The target is a stress-response A/B barrel domain-containing protein from Helotiales.

Target sequence: MAGIIRITMFKAPTQSSRDALLKNYEKLSKTAVKNSTPYILSLQAGESQPNDPRTQGYSVVAKTEFKDLEDMKYYEDSCEAHRWFKGEVKNLGVEGVCCVFFEASVVG

Starting antibody Fv, with heavy (HC) and light (LC) chains each numbered sequentially: VH: QVQLVESGGGVVRPGRSLRLSCAASGFTFSDYHMNWVRQAPGKGLEWVARIKDDGSVKYYRDSVKGRFTISRDDSKNTLYLQMNSLRTEDTAVYYCARILIEYSGGRPFPYAMDVWGLGTTVTVSS VL: DIVMTQSPLSLSVTPGEPASISCRSSQSRYISEFNNDVDWYLQKPGHSPQLLIYLDSKRFSGVPDRFSGSGSGTEYTLKISRVEAEDVGVYYCMQSGLQSATFGQGTKLEIK

Predicted starting complex, target first:
């Protein structure tokens, strides 16, 4: 039942960088394939609440879900769409990234 | 003929400034991200700075932040490196380099440098 | 920051023999965020660097097929199947991170 959940947070200081990240996540969600088949179970991305000091500058957050660790490693290692996405991030003036992944231990 | 030509190097004392120029020809300069890379005498290559094709994003190695400014003037097909507060460890040959565009789906993918200039020498000594 | 460690730092090769150069990244591109694939450059004596391999394994235009690149994770290799006299110089690997780029220390290749 438990798949892999991956959370990625970006310090994107300008509205144009945040808009570009979200546009690029939309393209990523439509183009990411493994053996010509979509494999990301879900992808959600959005802006965090602006001007909240608890965000510590993390202004865009994405949640991606995978069936298992193998598919997440494919996303990291082999997925051409994700490789394109990561290359584009380097052109957006992003000042930091935090990424974690886990299996859910608690499901409510 | 695709070409990059650096100029503006010289011998200066510590604390002084220099401005390097890199003249681009034979390609559409405004389409390309650009790097500065340096090489101290007898040493390896060291990345210095990168600028986005439209000039809106700039990155620097930590040791030059606050002292060096990368810029571009697309109307003159020229890349610049303004070097302030020069130190002896900044002594090097400075290369400009063009970042390769490979259009798969119309977007850049690699950050490899396919065209390099001949370099301009900066010597910072007392 | 990414540290790229090359080995060997110096290599002496008989013409016609193979050569292999390794590069290790301090961070796996599979674990670390936003690391690009590895590129390889040759700097011939008295010249500017030239691109050989990018995207780990893709030969740049005009590069002979005796040059090949491979690798994954933290380990990357440049191979020359049969070294020729024109191959002398210093070889560098490079990897870009989110806001920076890092070269390896270089590997000097000599003919012996």
């Amino acid at each position: 039942m438990a798949g892999i959940i991956r959370i990625t947070m970006f310090k994107a200081p300008t509205q144009s960088s945040r808009d570009a990240l979200l546009k690029n996540y939309e393209k990523l969600s439509k183009t990411a394939v493994k053996n010509s088949t979509p494999y990301i179970l879900s992808l959600q991305a959005g802006e965090s609440q602006p001007n909240d000091p608890r965000t510590q500058g993390y202004s865009v957050v994405a949640k991606t879900e995978f069936k298992d660790l193998e598919d997440m490693k494919y996303y990291e290692d082999s997925c051409e769409a994700h490789r394109w996405f990561k290359g584009e991030v380097k052109n957006l003036g992003v000042e930091g990234v935090c990424c974690v992944f886990f299996e859910a231990s608690v499901v409510g | 003929q695709v070409q990059l030509v650096e100029s503006g190097g010289g011998v200066v004392r510590p604390g002084r400034s220099l401005r390097l120029s890199c003249a681009a020809s034979g390609f559409t300069f405004s389409d390309y991200h650009m790097n500065w890379v340096r090489q101290a005498p007898g040493k390896g290559l060291e990345w210095v700075a990168r600028i986005k094709d439209d000039g809106s994003v700039k990155y620097y190695r930590d040791s030059v932040k606050g002292r060096f400014t990368i810029s571009r003037d697309d109307s003159k097909n020229t890349l610049y490196l303004q070097m302030n507060s020069l130190r002896t460890e900044d002594t090097a040959v400075y290369y400009c380099a063009r970042i390769l565009i490979e259009y798969s789906g119309g977007r850049p993918f690699p950050y490899a440098m396919d065209v390099w200039g001949l370099g301009t020498t900066v010597t910072v000594s007392s | 920051d990414i540290v790229m460690t090359q080995s060997p730092l110096s290599l002496s090769v008989t013409p016609g023999e193979p050569a292999s150069i390794s590069c290790r990244s301090s961070q796996s591109r599979y674990i670390s965020e936003f690391n690009n694939d590895v590129d390889w450059y040759l700097q011939k004596p008295g010249h500017s660097p030239q691109l050989l391999i990018y995207l780990d394994s893709k030969r740049f235009s005009g590069v002979p097929d005796r040059f090949s690149g491979s690798g994954s994770g933290t380990e990357y290799t440049l191979k020359i199947s049969r070294v020729e006299a024109e191959d002398v110089g210093v070889y560098y690997c490079m990897q870009s991170g989110l806001q920076s780029a890092t070269f390896g220390q270089g590997t000097k290749l000599e003919i012996k």

All structures and binding effects here are computed predictions that experiments would have to confirm.

## Mutant 1

What does HC Gly106→Glu/Pro108→Lys do to the interaction with the target?

Prediction: It tightens the interaction.

In CDR-H3, HC Gly106 has no steady contact and HC Pro108 only grazes target Trp84. Both replacements pack against Trp84 and add salt bridges, HC Glu106 to target Lys27 and HC Lys108 to target Glu80. Matching these helical charges plausibly helps, though neither mutation is tested alone. This mutant becomes the reference, the design that subsequent mutations build on and are compared with.

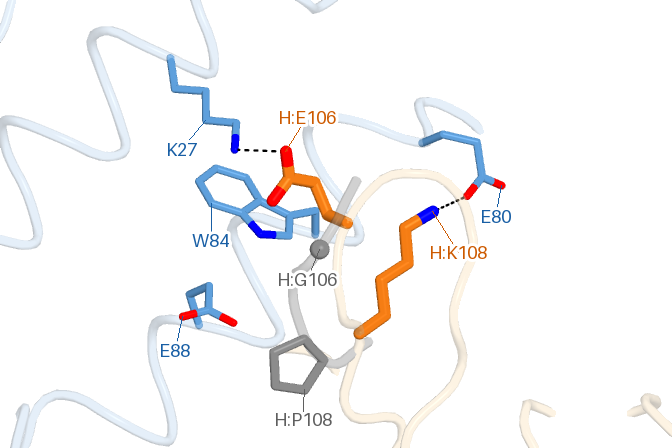
HC Gly106→Glu/Pro108→Lys, with old side chains gray, new ones orange, and target Lys27, Glu80, Trp84 and Glu88 blue. Throughout, dashed lines are the polar contacts of just the one model drawn; the discussion ignores those that don't recur across predictions.

## Mutant 2

What is the expected binding outcome of HC Phe109→Met?

Prediction: Probably diminished binding.

HC Phe109, in CDR-H3, lightly touches target Glu88 and Asn91. Methionine settles against target Gly87, and both new salt bridges disappear. The rigid ring may help hold the loop so that its neighbors reach their partners. The reference keeps phenylalanine.

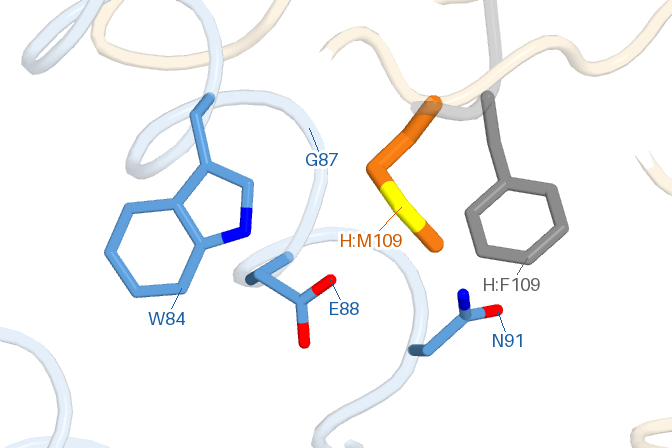
HC Phe109→Met beside target Trp84, Gly87, Glu88 and Asn91.

## Mutant 3

In short, what effect should HC Glu106→Asp have on binding?

Prediction: It is expected to enhance binding.

The shorter acid keeps the salt bridge to target Lys27 but gives up glutamate's packing against Lys27 and Trp84. Elsewhere, HC Arg50 gains a hydrogen bond to target Asn91, and HC Val57 meets target Leu92. Holding the charge on a shorter arm may let the antibody seat better. This mutant is the new reference.

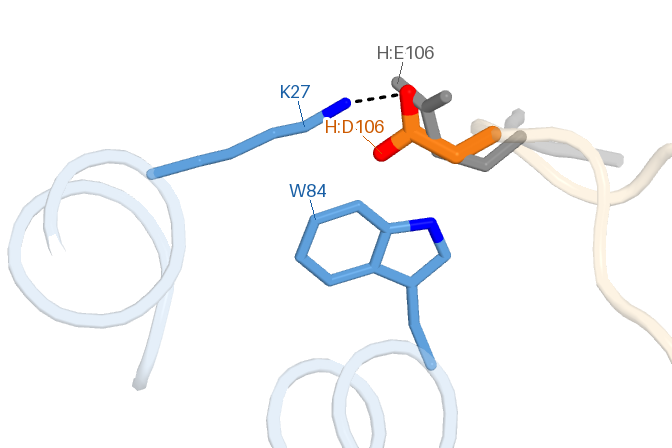
HC Glu106→Asp with target Lys27 and Trp84.

## Mutant 4

Is binding preserved, improved or reduced following HC Lys52→Gly/Tyr111→His?

Prediction: Greatly reduced.

HC Lys52, in CDR-H2, rests against target Asn91. HC Tyr111, in CDR-H3, covers target Gly87, Lys90 and Asn91, hydrogen bonding to Asn91 and the Gly87 backbone. Glycine makes no lasting contact, and the smaller histidine only brushes Lys90. Uncovering this end of the helix probably explains the loss, though each mutation's share is unknown. The reference stands.

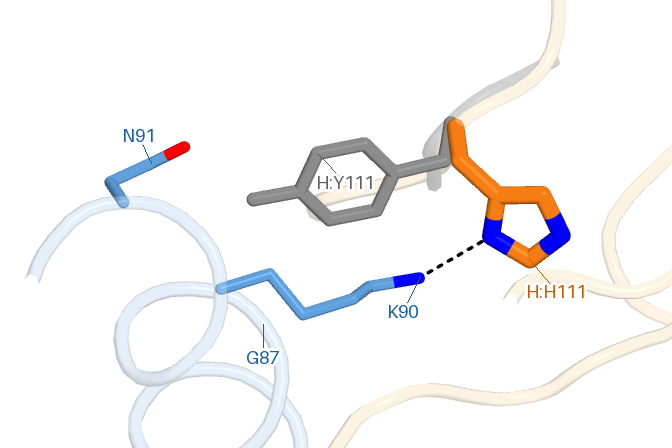
HC Tyr111→His near target Gly87, Lys90 and Asn91.

## Mutant 5

Briefly, what does LC Asn35→Val/Ser96→Arg do to binding?

Prediction: It impairs binding severely.

LC Asn35 in CDR-L1 and LC Ser96 in CDR-L3 each make only glancing contact with target Lys90. The mutant cannot be placed reliably on the target, so there are no new contacts to explain the result. The pair is dropped.

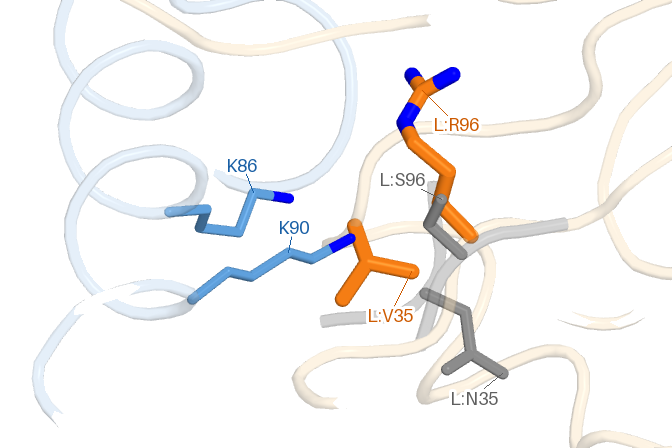
LC Asn35→Val/Ser96→Arg laid onto the reference pose, with target Lys86 and Lys90.

## Mutant 6

For binding, is LC Ser96→Glu an upgrade or a downgrade?

Prediction: A downgrade.

An acid near target Lys90 could in principle form a salt bridge, but glutamate, like serine, only skims that residue. The contacts do not account for the decline. The reference is unchanged.

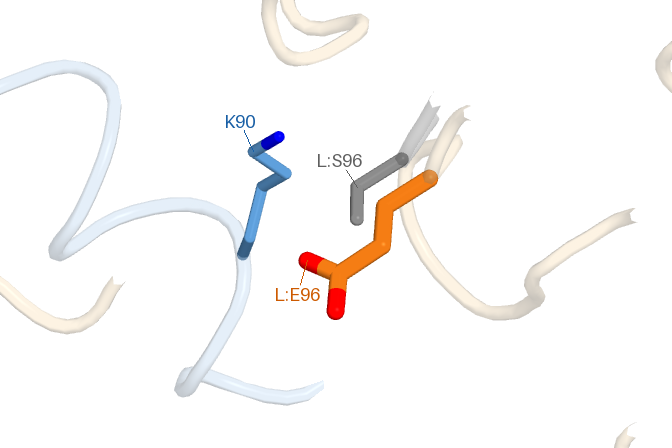
LC Ser96→Glu next to target Lys90.

## Mutant 7

What does HC Arg107→Phe do to the interaction?

Prediction: It tightens it.

HC Arg107, in CDR-H3, scarcely reaches target Trp84. Phenylalanine nestles among target Lys27, Thr31, Glu80, Ala81 and Trp84, and the backbone of HC Asp106 gains a hydrogen bond to Lys27. This helical patch offers an indole ring, methyl groups and the carbon stems of charged side chains, which likely suit a neutral ring better than arginine. The mutant becomes the reference.

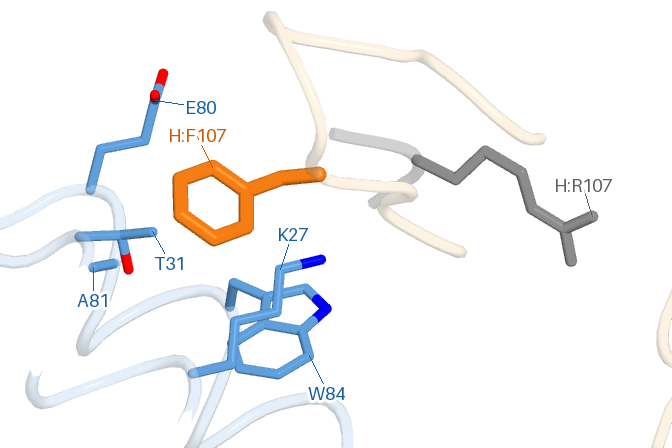
HC Arg107→Phe, with the old binder laid onto the new pose, among target Lys27, Thr31, Glu80, Ala81 and Trp84.

## Mutant 8

What binding outcome is expected from HC Phe109→Asn?

Prediction: Probably much weaker binding.

In the current reference, HC Phe109 lies against target Glu80, Arg83 and Trp84. Asparagine instead touches target Gly87 and hydrogen bonds to Glu88, while HC Ser104 loses its bond to target Glu80. Since both a polar amide and the flexible, nonpolar methionine fare worse, the position seems to need aromatic bulk. Phenylalanine stays.

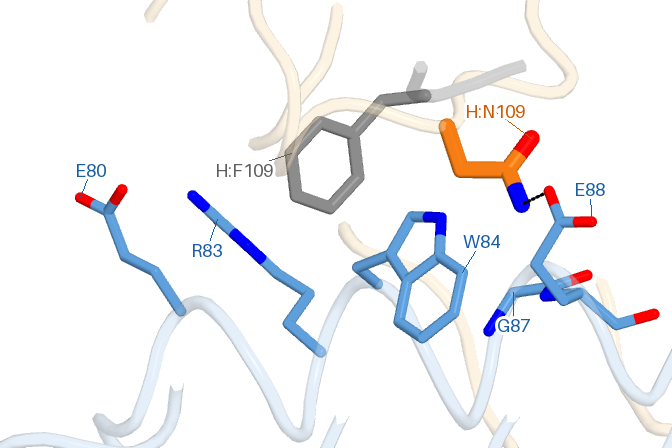
HC Phe109→Asn with target Glu80, Arg83, Trp84, Gly87 and Glu88.

## Mutant 9

How should LC Asn35→Val alone affect binding?

Prediction: It is expected to diminish binding.

LC Asn35 now sits against target Arg83 and Lys86. It hydrogen bonds to the Arg83 backbone, and its own backbone bonds to target Lys90. Valine retains only a faint contact with Lys90. Its branched side chain cannot hydrogen bond and may also shift the loop. The reference keeps asparagine.

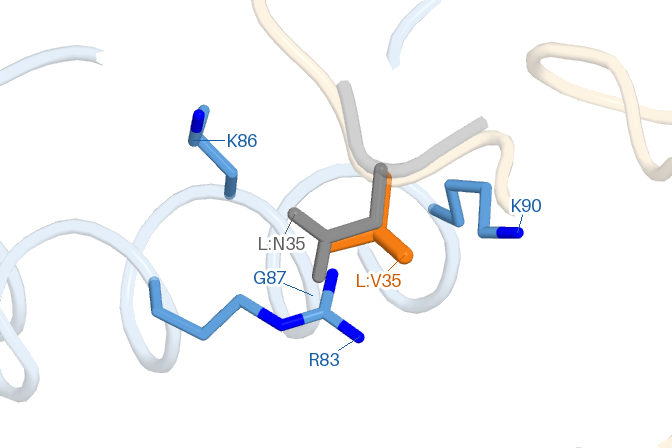
LC Asn35→Val beside target Arg83, Lys86, Gly87 and Lys90.

## Mutant 10

Is binding preserved, improved or reduced after HC Val57→Asp/LC Asn35→His?

Prediction: Sharply reduced.

HC Val57, in CDR-H2, packs against target Asn91 and Leu92, while LC Asn35 bonds to the helix at target Arg83 and Lys90. Aspartate may bring charge into a nonpolar contact, and histidine may not reproduce asparagine's bonds. Both ideas are tentative, because the mutant yields no trustworthy bound structure. Neither mutation is kept.

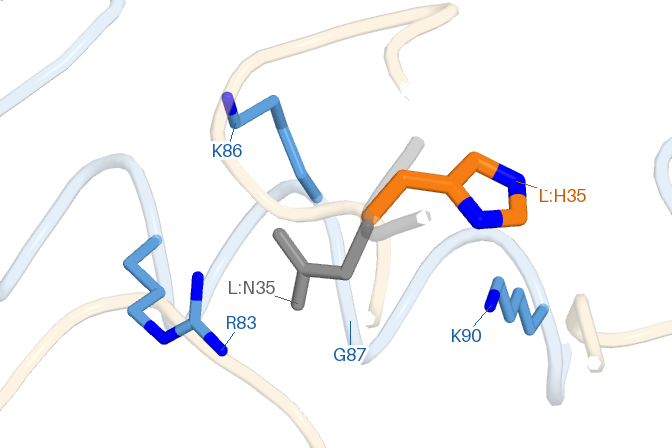
LC Asn35→His laid onto the reference pose, with target Arg83, Lys86, Gly87 and Lys90.

## Mutant 11

Briefly, how does HC Pro110→Asp/LC Ser96→Arg affect binding?

Prediction: It improves binding.

HC Pro110, in CDR-H3, only grazes target Glu88 and Asn91, whereas aspartate hydrogen bonds to Asn91. LC Ser96 touches target Lys90 and bonds to it through its own backbone. Arginine keeps the packing and bonds to both the Lys90 backbone and Asn91. Meanwhile, HC His33 and HC Arg50 lose their bonds to target Asn91.

The gain comes despite like charges, with the aspartate near target Glu88 and the arginine near target Lys90. Because LC Arg96 fares badly alongside LC Val35 in an earlier background, its value may depend on its neighbors. Both mutations enter the reference and share the credit.

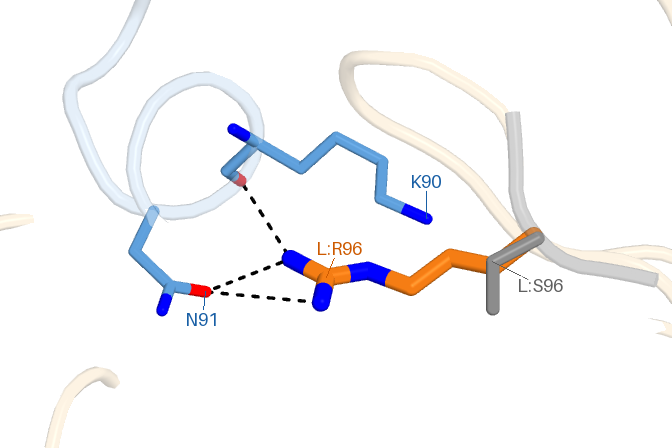
LC Ser96→Arg with target Lys90 and Asn91.

## Mutant 12

Is HC Asp110→Thr an upgrade or a downgrade for binding?

Prediction: A large downgrade.

HC Asp110 hydrogen bonds to target Asn91. Threonine removes the like charge near target Glu88, yet no dependable pose emerges, so its contacts are unknown. One possibility is that the acid is needed to balance LC Arg96, which bonds to the same target asparagine. Aspartate is retained.

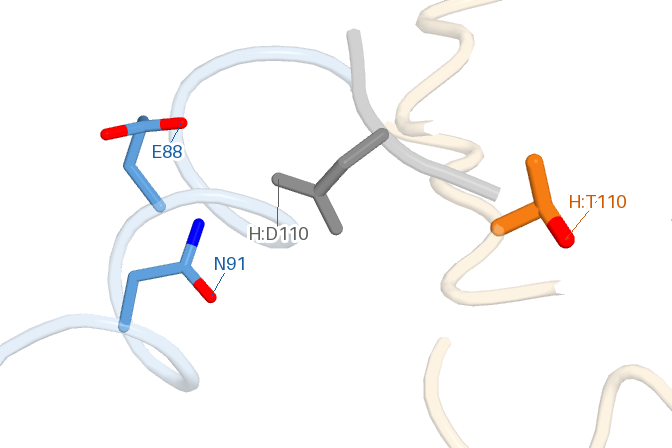
HC Asp110→Thr laid onto the reference pose, near target Glu88 and Asn91.

## Mutant 13

What does LC Gln99→Arg do to the interaction?

Prediction: Nothing notable; the interaction holds.

At this CDR-L3 position, both residues hydrogen bond to the backbone of target Gly93 and Val94 and lie against Glu95. Either long, polar side chain apparently serves this target loop, with no evident benefit from added charge. The reference keeps glutamine.

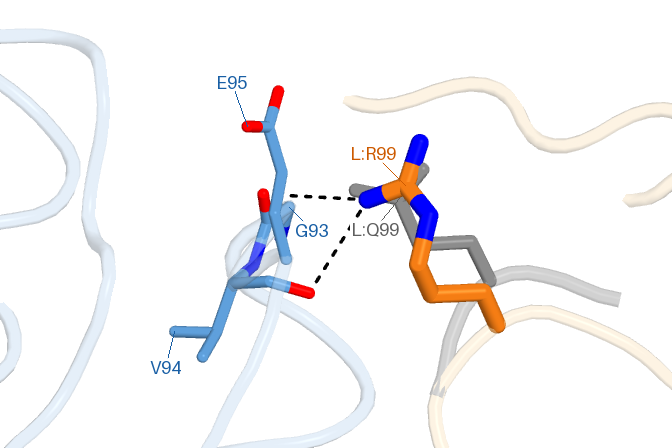
LC Gln99→Arg alongside target Gly93, Val94 and Glu95.

## Mutant 14

What is the expected binding outcome of HC Arg50→Pro?

Prediction: Probably diminished binding.

HC Arg50, in CDR-H2, now has only marginal contact with target Asn91, and proline has no steady contact. HC His33 regains its bond to target Asn91, so the contacts explain little. Proline, which restricts the backbone and lacks an amide hydrogen, may distort the antibody locally. The reference stands.

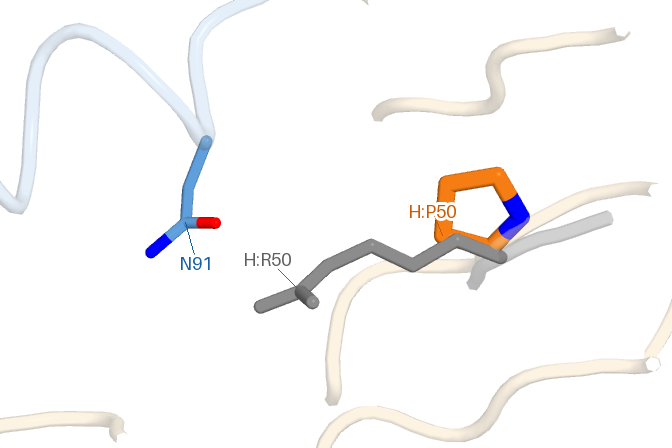
HC Arg50→Pro near target Asn91.

## What the predictions favor

The best design overall is mutant 11, predicted to bind far better than the start. It carries HC Gly106→Asp/Arg107→Phe/Pro108→Lys/Pro110→Asp and LC Ser96→Arg.

Final sequence: VH: QVQLVESGGGVVRPGRSLRLSCAASGFTFSDYHMNWVRQAPGKGLEWVARIKDDGSVKYYRDSVKGRFTISRDDSKNTLYLQMNSLRTEDTAVYYCARILIEYSGDFKFDYAMDVWGLGTTVTVSS VL: DIVMTQSPLSLSVTPGEPASISCRSSQSRYISEFNNDVDWYLQKPGHSPQLLIYLDSKRFSGVPDRFSGSGSGTEYTLKISRVEAEDVGVYYCMQRGLQSATFGQGTKLEIK

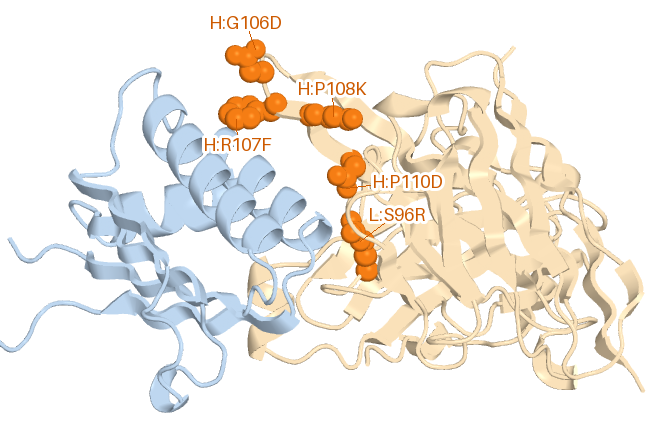
The final complex, with the target pale blue, the binder pale orange and side chains that differ from the start as orange spheres.

The predictions favor aromatic rings at HC 107 and HC 109, against the helical surface around target Trp84. Beside them they favor a short acid at HC 106 near target Lys27, although the final contact there runs through the binder's backbone. HC Lys108 is supported only as part of a pair.

Around target Lys90 and Asn91, they favor hydrogen bonding from HC Asp110 and LC Arg96 together, with packing from HC Lys52 and HC Val57. HC Tyr59 and a long polar residue at LC 99, glutamine or arginine, bond to the backbone of the adjoining target loop, while LC Phe34 and LC Leu98 cover the strand at target Val97.

They disfavor giving up the ring at HC 109, the acid at HC 110 or the asparagine at LC 35, and shrinking HC Lys52 and HC Tyr111 together. Proline at HC 50 and glutamate at LC 96 also fare worse, the latter suggesting that an opposite charge nearby is not enough without a good fit.